A nanobody on a phage head-tail connector protein: what each mutation does at the interface

The target is a phage gp6-like head-tail connector protein, listed as bacterial in origin; the sequence shown may be only one domain of it. The binder is a nanobody, a single antibody domain that makes contact mainly through three loops, CDR1, CDR2 and CDR3. Numbering runs sequentially along each chain as shown, not by an antibody scheme.

Target sequence: MAITLDEMKKYLRVDFTDDDALIEKLMSEAKNRCLDILRIEADKKATLDTSSISNFDMALMYCVAYTYEHREDCDYKSLNLTLRALLYADREARF

Starting nanobody: QVKLEESGGGSVQAGGSLRLSCAASGHLSNSLGTGWFRQVPGKEREGVARIIPSYSITWYADSVRDRFTISQDNAKNTVYLQMNSLKLEDTAIYYCTLLLILSIENDEVEIVWGQGTQVTVSS

A model of the two together, with the target as the first chain:
């Protein structure tokens, strides 16, 4: 189920329209980032029966919230590791 | 180091409710969030619900949406799964999990699993 701008704004607790274009851009960028991560991790196959689409919305919301809050100081390495962990929660290898 | 203790499982009649708890202890400074998985013997584990306390993100499997609620008490390092309107097909061993970032520099994460708690729903 695709998340809408209004749903994302409720999640971000934003009740004004000044940032609508920014949030839409961040949503598009988050989608691409999560898709890139899923391609890398697809070969490792999750043991969870993944409707990865459901996990996709959770990771997308995290990514948008993080990048909205850290627009000028985003730590992309930490973000990508977090998104990978969220998208493959039961498959993260230790070390 | 990090340990998870589940509680609250048991037997209940269909239509009833149970509340599972998962208490975490140890070095929790880099935790990303917790979730619940369940496993019916002979089948693969499946995700039930997840919560990421940063930004209050929750997720539910379609089979439990609107019946189960995950929540967290950060002061107690405890995650709860409120299970309402229980059905026979909810019978399973329920496992709590915790995601940890061990090292950003080395791309290391860990998933900690609890021992599991049995939930049995009868007619």
């Amino acid at each position: 189920m695709a998340i809408t701008l209004d749903e994302m704004k409720k999640y971000l607790r934003v009740d004004f329209t000044d940032d609508d274009a920014l949030i839409e851009k961040l949503m598009s960028e988050a989608k691409n980032r999560c898709l890139d991560i899923l391609r890398i991790e697809a070969d490792k196959k999750a043991t969870l029966d993944t409707s990865s689409i459901s996990n996709f919305d959770m990771a997308l919301m995290y990514c948008v919230a993080y990048t909205y809050e850290h627009r000028e100081d985003c730590d992309y390495k930490s973000l990508n590791l977090t998104l990978r962990a969220l998208l493959y929660a039961d498959r993260e290898a230790r070390f | 180091q990090v340990k998870l203790e589940e509680s609250g499982g048991g037997s209940v009649q269909a239509g009833g409710s149970l509340r599972l708890s998962c208490a975490a202890s140890g070095h929790l400074s880099n935790s990303l969030g917790t979730g619940w998985f369940r496993q019916v013997p002979g089948k693969e584990r499946e995700g039930v619900a997840r919560i990421i306390p940063s930004y209050s993100i929750t997720w539910y499997a379609d089979s439990v949406r609107d019946r189960f609620t995950i929540s967290q008490d950060n002061a107690k390092n405890t995650v709860y799964l409120q299970m309402n309107s229980l059905k026979l097909e909810d019978t399973a061993i329920y496992y709590c999990t915790l995601l940890l970032i061990l090292s950003i520099e080395n791309d290391e994460v860990e998933i900690v699993w609890g021992q599991g708690t049995q939930v049995t729903v009868s007619s």

The starting design sits across a largely helical surface of the target. In CDR2, Tyr55 lies among the target's Tyr11, Tyr62, Ala65, Tyr66 and Glu69, and hydrogen-bonds to Glu69. Nearby, Ile52 and Ile57 cover a greasy patch around Met58 and Tyr62, while Arg50 hydrogen-bonds to Asn55. CDR3 runs along another stretch, with Leu99 against Ala85 and Ala89, Ile101 and Val109 against Leu81, and Ile111 against Ala89 and Glu92. CDR1 contributes Leu32, which touches Thr82.

Structures and outcomes alike are computed, not measured: each change in binding reflects how a structure prediction model scores the variant's interface. Each mutant is compared with the parent, meaning the best design so far.

The first mutant changes CDR2 and CDR3. Carrying S54A and I104V, the complex with the target is predicted to be more stable than the parent. Residue 54 only grazes the target, near Tyr11 as serine and near Tyr62 as alanine. At 104, isoleucine rests on the target's Lys77 and Ser78; the smaller valine keeps both and adds Leu81. That extra hydrophobic contact may help, though the two mutations are not separated. Both are carried forward.

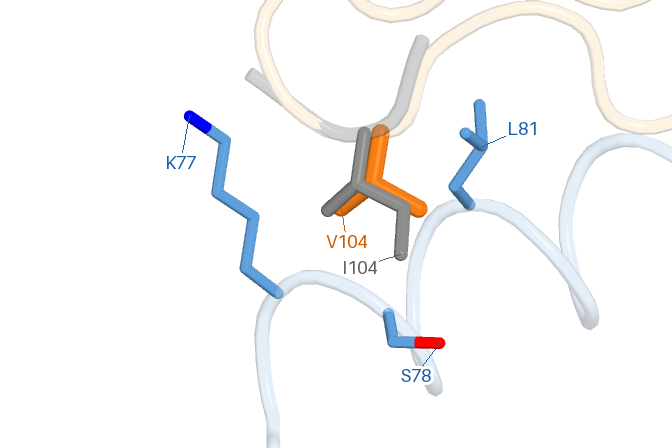
Close-up of I104V with the target's Lys77, Ser78 and Leu81; the old side chain is gray, the new one orange and the target's residues blue. In every panel, a dashed line is a polar contact in that particular model; the discussion ignores those that don't recur across predictions.

The next mutant combines one CDR1 mutation with two in CDR3. Variant S29G, I101V, I111T, scored against the target: a predicted loss in affinity. Residue 29 has no steady contact in either form, and Val101 stays on the target's Leu81. Ile111, however, lies against Ala89 and Glu92, where Thr111 makes only passing contact. Threonine's smaller, more polar side chain probably suits this spot less well. The parent stays as it was.

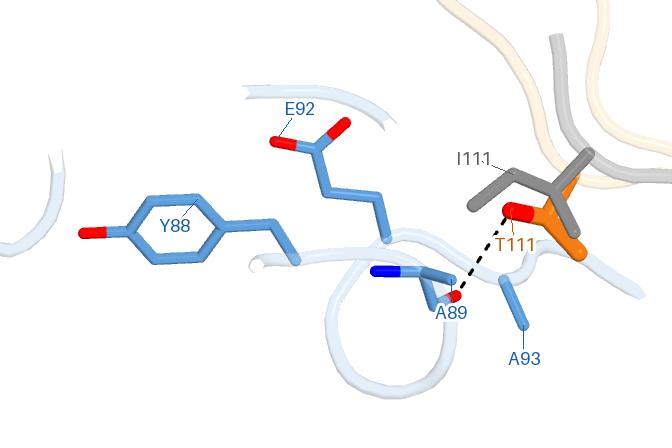
Close-up of I111T with the target's Tyr88, Ala89, Glu92 and Ala93.

Two CDR1 positions and one in CDR3 change together in the next mutant. For the binder in complex with the target, the L32V, G33M, I111R variant is predicted to be a strongly affinity-enhancing change. Val32 keeps Leu32's contacts with Thr82 and Leu86. Gly33 has no side chain to offer, whereas Met33 reaches Asn55, Met58 and Leu86. Arg111 forms a salt bridge with the target's Asp90 and hydrogen-bonds to the backbone of Ala89, and the binder's Arg50 now pairs with Asp90 too. New hydrophobic cover and opposite charges plausibly both contribute, but their shares are unknown. All three mutations join the parent.

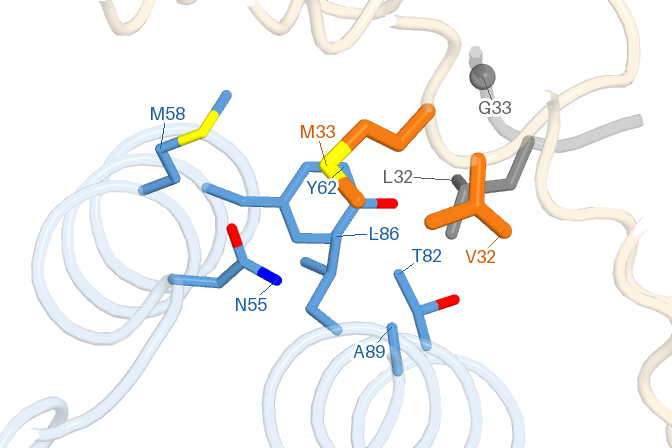
Close-up of L32V and G33M with the target's Asn55, Met58, Tyr62, Thr82, Leu86 and Ala89.

Against the target, the V32T, I52T, Y55L, S56K mutant is predicted to perform far worse than the parent. In the parent, Val32 touches Thr82 and Leu86, Ile52 covers Met58, Tyr62 and Leu86, and Tyr55 sits among Tyr62, Ala65, Tyr66 and Glu69; Ser56 merely grazes Tyr11. The model cannot place the mutant reliably, so its new contacts cannot be read. Putting polar threonine on greasy ground and removing Tyr55's ring and hydroxyl are likely costs. The parent is unchanged.

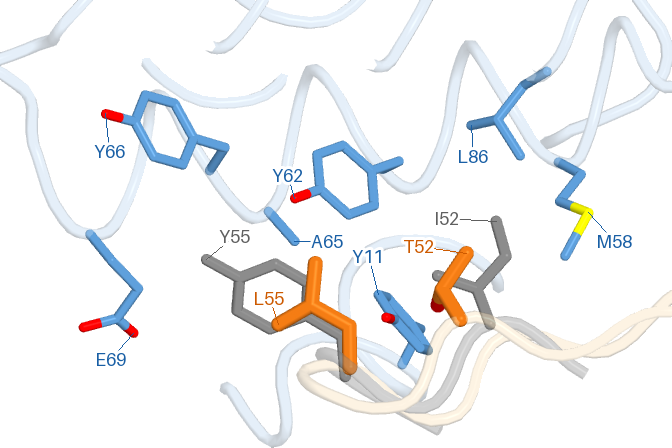
Close-up of Y55L and I52T with the target's Tyr11, Met58, Tyr62, Ala65, Tyr66, Glu69 and Leu86.

Per the model, binding after A54V, Y55L and E105V, relative to the parent, moves sharply downward. Val54 still rests on the target's Tyr62, and residue 105 only brushes Lys77 in either form. The visible change is at 55: leucine keeps Ala65 but gives up Tyr62, Tyr66, Glu69 and the hydrogen bond to Glu69. Leucine has neither an aromatic ring nor a polar group, which probably explains much of the drop. None of these mutations is kept.

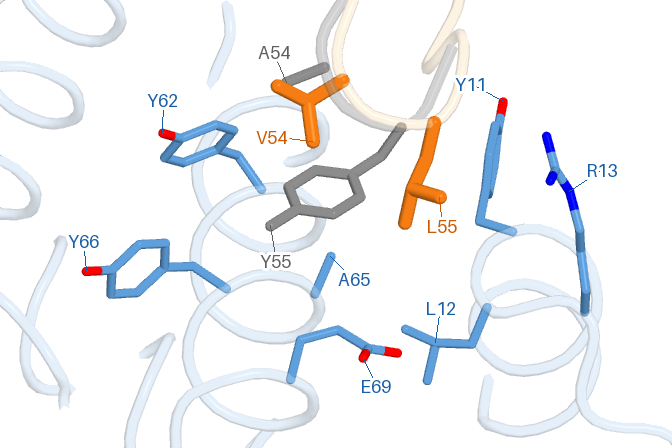
Close-up of Y55L and A54V with the target's Tyr11, Leu12, Arg13, Tyr62, Ala65, Tyr66 and Glu69.

Were the binder to take on I51L, I57L, S103V and V109I, the expected result would be a loss of binding. In CDR2, Leu57 holds Tyr11, Met61 and Tyr62 but drops Met58, and residue 51 loses its faint touch on Met58. In CDR3, Val103 loses a slight contact with Leu81, while Ile109 trades Leu81 for Arg84 and keeps Ala85. All the new residues are hydrophobic, so a poorer fit of shape is one possible reason. The parent stands.

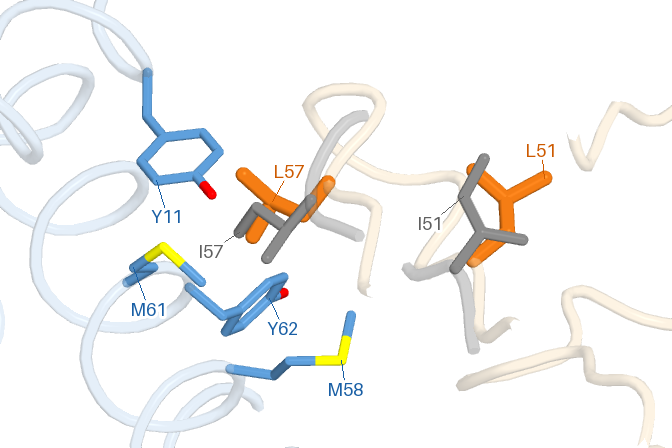
Close-up of I57L and I51L with the target's Tyr11, Met58, Met61 and Tyr62.

Carrying R50Y, I51K, Y55S and L99I, the complex is predicted to be far less stable than the parent. Tyr50 still touches Asn55 and Met58 and hydrogen-bonds to Asp90, but the hydrogen bond to Asn55 and the salt bridge are gone. Lys51 finds no steady partner, and Ile99 shifts from Ala85 to Ala89. Ser55 only skims Tyr11, leaving the rest of Tyr55's site empty. Lost charge pairing and lost aromatic bulk both probably matter. The parent remains.

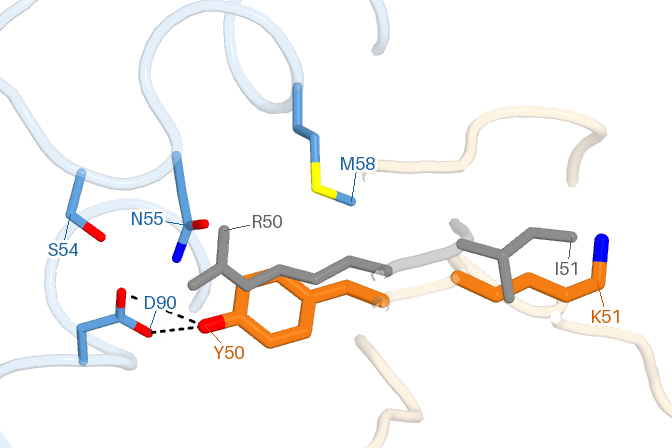
Close-up of R50Y and I51K with the target's Ser54, Asn55, Met58 and Asp90.

Variant Y55A, S56Q, I57Q, L99I, scored against the target: a large predicted loss in affinity. The parent's Tyr55 and Ile57 together cover the ground from Tyr11 and Met58 to Glu69, and Leu99 touches Ala85. The mutant has no dependable placement, so its contacts stay unknown. Alanine is far smaller than tyrosine, and glutamine is polar where Ile57 meets hydrophobic side chains; both are likely handicaps. Nothing is carried forward.

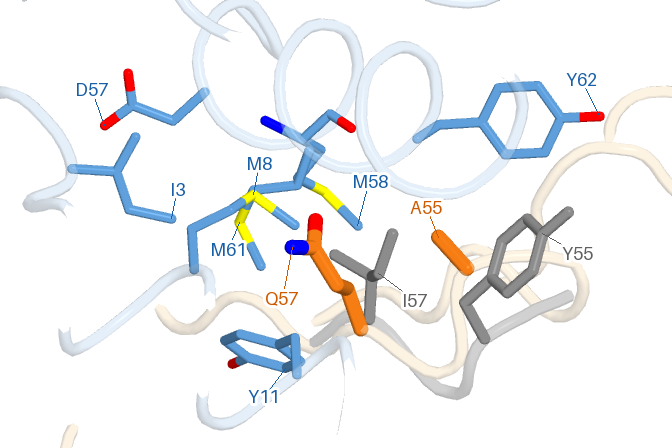
Close-up of Y55A and I57Q, laid onto the earlier design's pose, with the target's Ile3, Met8, Tyr11, Asp57, Met58, Met61 and Tyr62.

For the binder in complex with the target, the Y55M, S103E variant is predicted to be a strongly affinity-reducing change. Met55 retains only Ala65 from tyrosine's set of neighbors, and the hydrogen bond to Glu69 disappears. Residue 103 touches Leu81 lightly before and after. Methionine is long and hydrophobic but not aromatic, and it cannot replace the hydroxyl, which is the likeliest reason. The parent is kept.

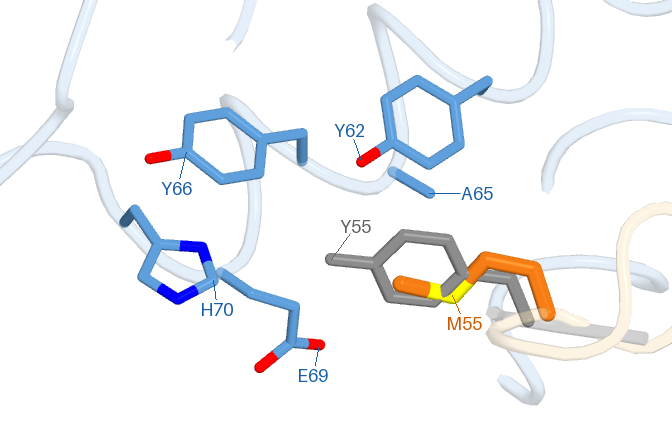
Close-up of Y55M with the target's Tyr62, Ala65, Tyr66, Glu69 and His70.

Against the target, the Y55V, I101L mutant is predicted to perform far worse than the parent. Tyr55 keeps its usual neighbors in the parent, and Ile101 lies on Leu81 and Thr82. No trustworthy pose emerges for the mutant, so neither new side chain can be followed. Valine is much smaller than tyrosine and cannot hydrogen-bond through its side chain, a probable cost. The parent does not change.

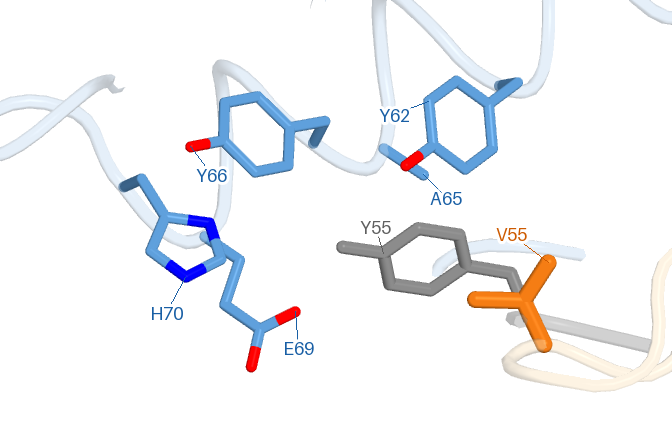
Close-up of Y55V, laid onto the earlier design's pose, with the target's Tyr62, Ala65, Tyr66, Glu69 and His70.

Per the model, binding after I57M and L99V, relative to the parent, moves downward. Met57 keeps Tyr11, Met58 and Met61 but loses Tyr62. Val99, smaller than leucine, has only weak contact with Ala85 and Ala89, and Met33 drops Met58. Thinner hydrophobic cover is a reasonable explanation, shared between the two mutations. The parent holds.

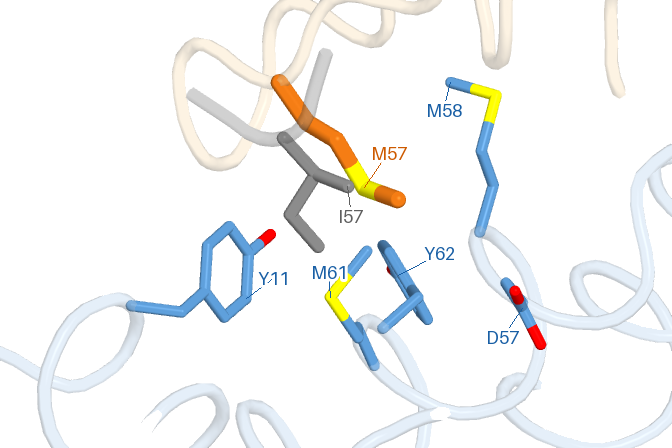
Close-up of I57M with the target's Tyr11, Asp57, Met58, Met61 and Tyr62.

Were the binder to take on L99Y and R111Q, both in CDR3, the predicted result would be a loss of binding. Tyr99 moves from Ala85 to Ala89 and gains a hydrogen bond to Asp90. Gln111 also hydrogen-bonds to Asp90 but, being uncharged, cannot keep Arg111's salt bridge, and the bond to Ala89's backbone goes as well. Losing that charge pair may outweigh the new hydrogen bonds. Neither mutation is adopted.

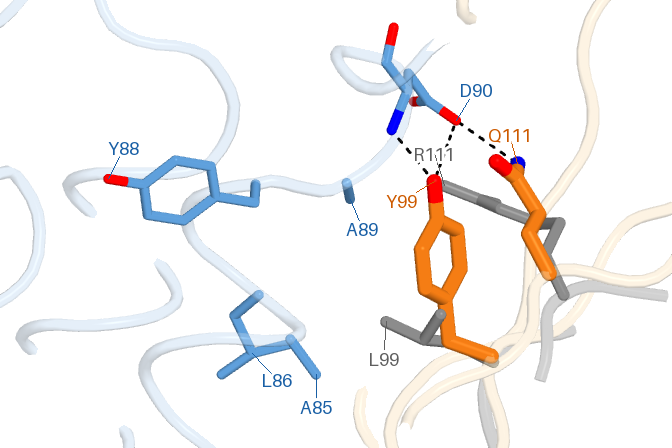
Close-up of L99Y and R111Q with the target's Ala85, Leu86, Tyr88, Ala89 and Asp90.

Carrying I51L, Y55F, I57V and R111M, the complex is predicted to be less stable than the parent. Phe55 keeps every neighbor of Tyr55 but not the hydrogen bond to Glu69, since it lacks the hydroxyl. Val57 loses Tyr62, and Met111 rests on Ala89 without the salt bridge to Asp90. Leu51 still only grazes Met58. The missing polar and charged partners probably count, in unknown proportion. The parent stays.

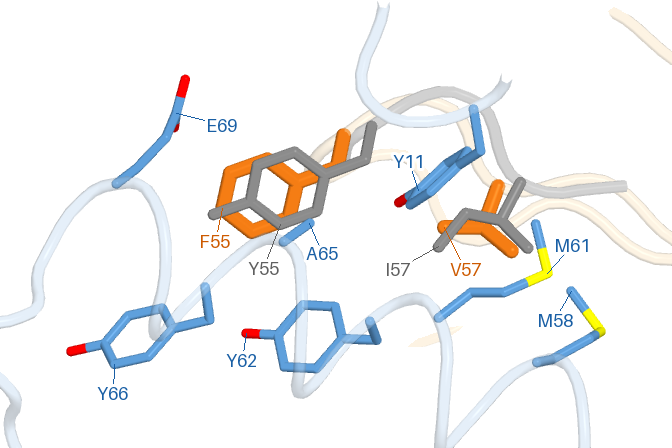
Close-up of Y55F and I57V with the target's Tyr11, Met58, Met61, Tyr62, Ala65, Tyr66 and Glu69.

Variant S31I, V32I, scored against the target: approximately no predicted change in affinity. These CDR1 neighbors behave differently: residue 31 has no steady contact in either form, while Ile32 holds the same Thr82 and Leu86 as Val32. Swapping one branched hydrophobic residue for another plausibly changes little here. The parent is retained without either mutation.

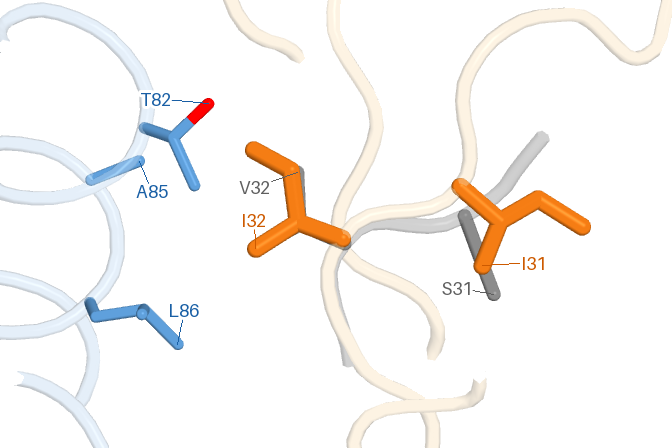
Close-up of V32I and S31I with the target's Thr82, Ala85 and Leu86.

For the binder in complex with the target, the N30R, S31I, N106E, D107E variant is predicted to be an affinity-enhancing change. Asn30 has no steady contact, but Arg30 hydrogen-bonds to the target's Tyr62 and Thr82. In CDR3, Asp107 merely skims Lys77, Leu81 and Arg84, whereas Glu107 forms a salt bridge with Arg84. Residues 31 and 106 remain without steady contacts. The new polar and charged partners are a likely source of the gain, though no single mutation can claim it. All four enter the parent.

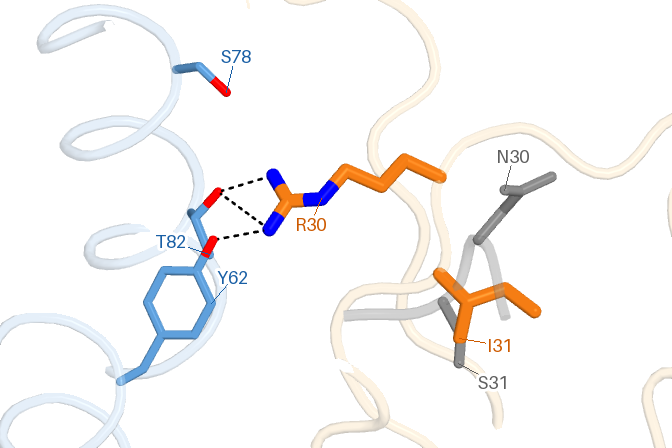
Close-up of N30R and S31I with the target's Tyr62, Ser78 and Thr82.

Against the target, the V32L, E107Y, R111V mutant is predicted to perform worse than the parent. Leu32 touches Thr82 as well as Leu86, so that position loses nothing visible. Tyr107 gives up the salt bridge with Arg84 for contact with Lys77 and Leu81. Val111 settles on Glu92, Ala93 and Phe95, abandoning Asp90, and Arg50's salt bridge with Asp90 also goes. Lost charge pairing is the probable reason. The parent is unaltered.

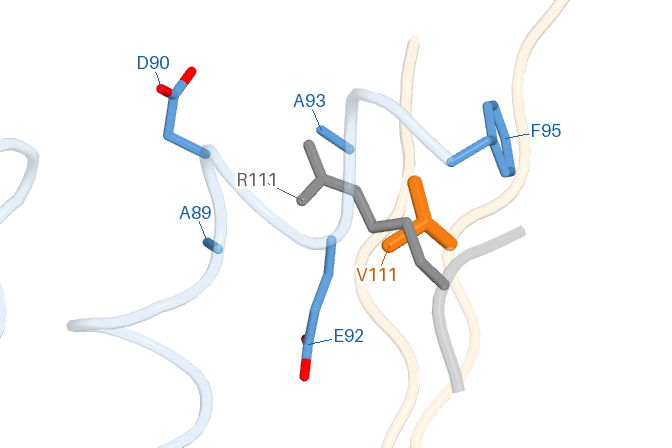
Close-up of R111V with the target's Ala89, Asp90, Glu92, Ala93 and Phe95.

Per the model, binding after R50W and S103H, relative to the parent, moves steeply downward. Trp50 still covers Met58 but loses Asn55 and the salt bridge with Asp90. Arg111 loses its own bridge to Asp90, and Arg30 its hydrogen bond to Tyr62. His103 changes little at Leu81, and a new salt bridge between the binder's Glu105 and Lys77 does not make up the difference. Tryptophan is large but uncharged, which probably suits Asp90 poorly. Both mutations are dropped.

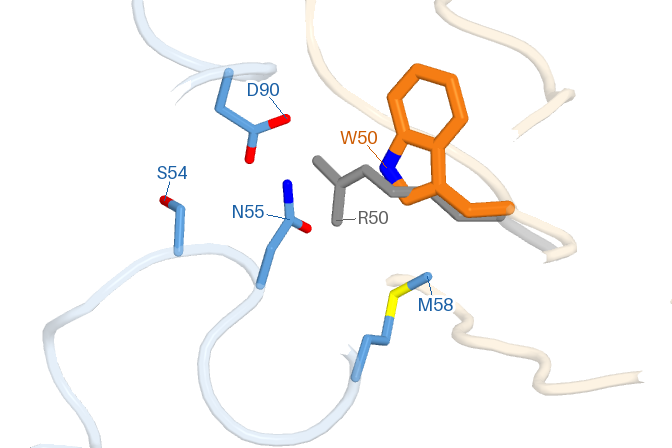
Close-up of R50W with the target's Ser54, Asn55, Met58 and Asp90.

Were the binder to take on I52K and E105Q, the expected result would be a severe loss of binding. Ile52 lies against Met58, Tyr62 and Leu86, while Glu105 scarcely meets Lys77. The mutant's pose is too uncertain to interpret. A charged lysine in place of isoleucine on a mostly hydrophobic patch is the likely problem. The parent remains in place.

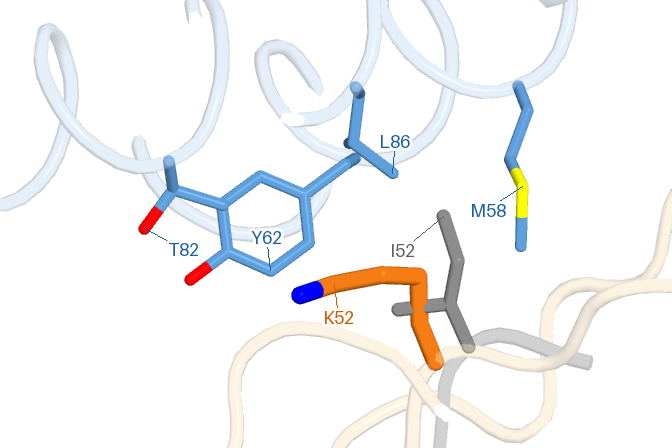
Close-up of I52K with the target's Met58, Tyr62, Thr82 and Leu86.

Carrying M33E, V104I, E107D and R111I, the complex is predicted to be less stable than the parent. Glu33 hydrogen-bonds to Asn55 and keeps Leu86 but loses Met58. Ile104 exchanges Ser78 for Leu81, and Asp107 preserves the salt bridge with Arg84. Ile111 lies on Ala89 and Glu92, without Arg111's bridge to Asp90. That lost charge pair and the thinner cover over Met58 are plausible causes. The parent stands as the overall best.

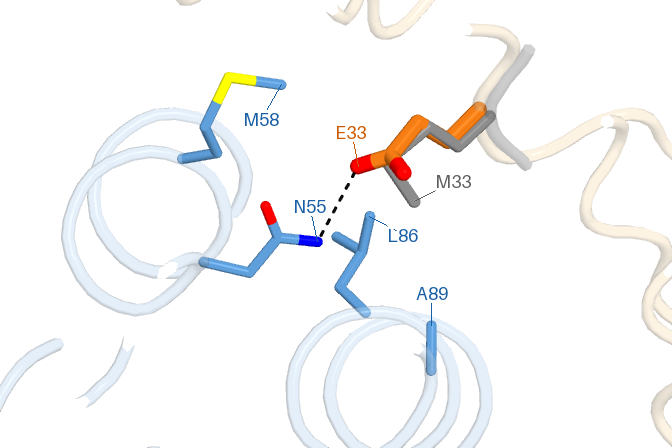
Close-up of M33E with the target's Asn55, Met58, Leu86 and Ala89.

Final design: QVKLEESGGGSVQAGGSLRLSCAASGHLSRIVMTGWFRQVPGKEREGVARIIPAYSITWYADSVRDRFTISQDNAKNTVYLQMNSLKLEDTAIYYCTLLLILSVEEEEVERVWGQGTQVTVSS

It differs from the starting nanobody by N30R, S31I, L32V, G33M, S54A, I104V, N106E, D107E and I111R, and is predicted to bind far better. Its modelled interface is confident, but whether it binds in reality is unknown.

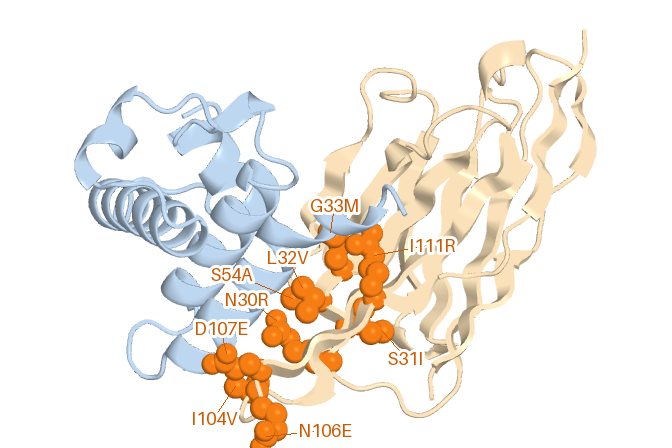
The whole final complex, with the target pale blue, the binder pale orange and the side chains that differ from the start as orange spheres.

What does this target want from a binder? The predictions favor a large aromatic residue with a hydroxyl at 55, among Tyr62, Ala65, Tyr66 and Glu69. Every set replacing Tyr55 scores worse, and those with leucine, serine, alanine, methionine or valine score far worse; phenylalanine's set falls less steeply. Other mutations always accompany these, so the evidence is consistent rather than isolated.

Around Met58, Tyr62 and Leu86, hydrophobic side chains are favored: isoleucine at 52 and 57, and methionine at 33. Threonine or lysine at 52 appears only in sets that fall far, and even the hydrophobic replacements tried at 57 come with losses. Position 32 seems more tolerant, since isoleucine there, together with S31I, changes little.

Asp90 calls for positive charge. Arginine at 50 and 111 supplies it, and every set that removes either one scores worse. Arg84 likewise favors an acid at 107, while Arg30 offers useful hydrogen bonds to Tyr62 and Thr82. Along CDR3, the predictions favor keeping Leu99 against Ala85 and modest hydrophobic residues at 101, 104 and 109, though no mutation there is tested alone. What to avoid is small or non-aromatic residues at 55, polar or charged ones at 52, and uncharged ones facing Asp90.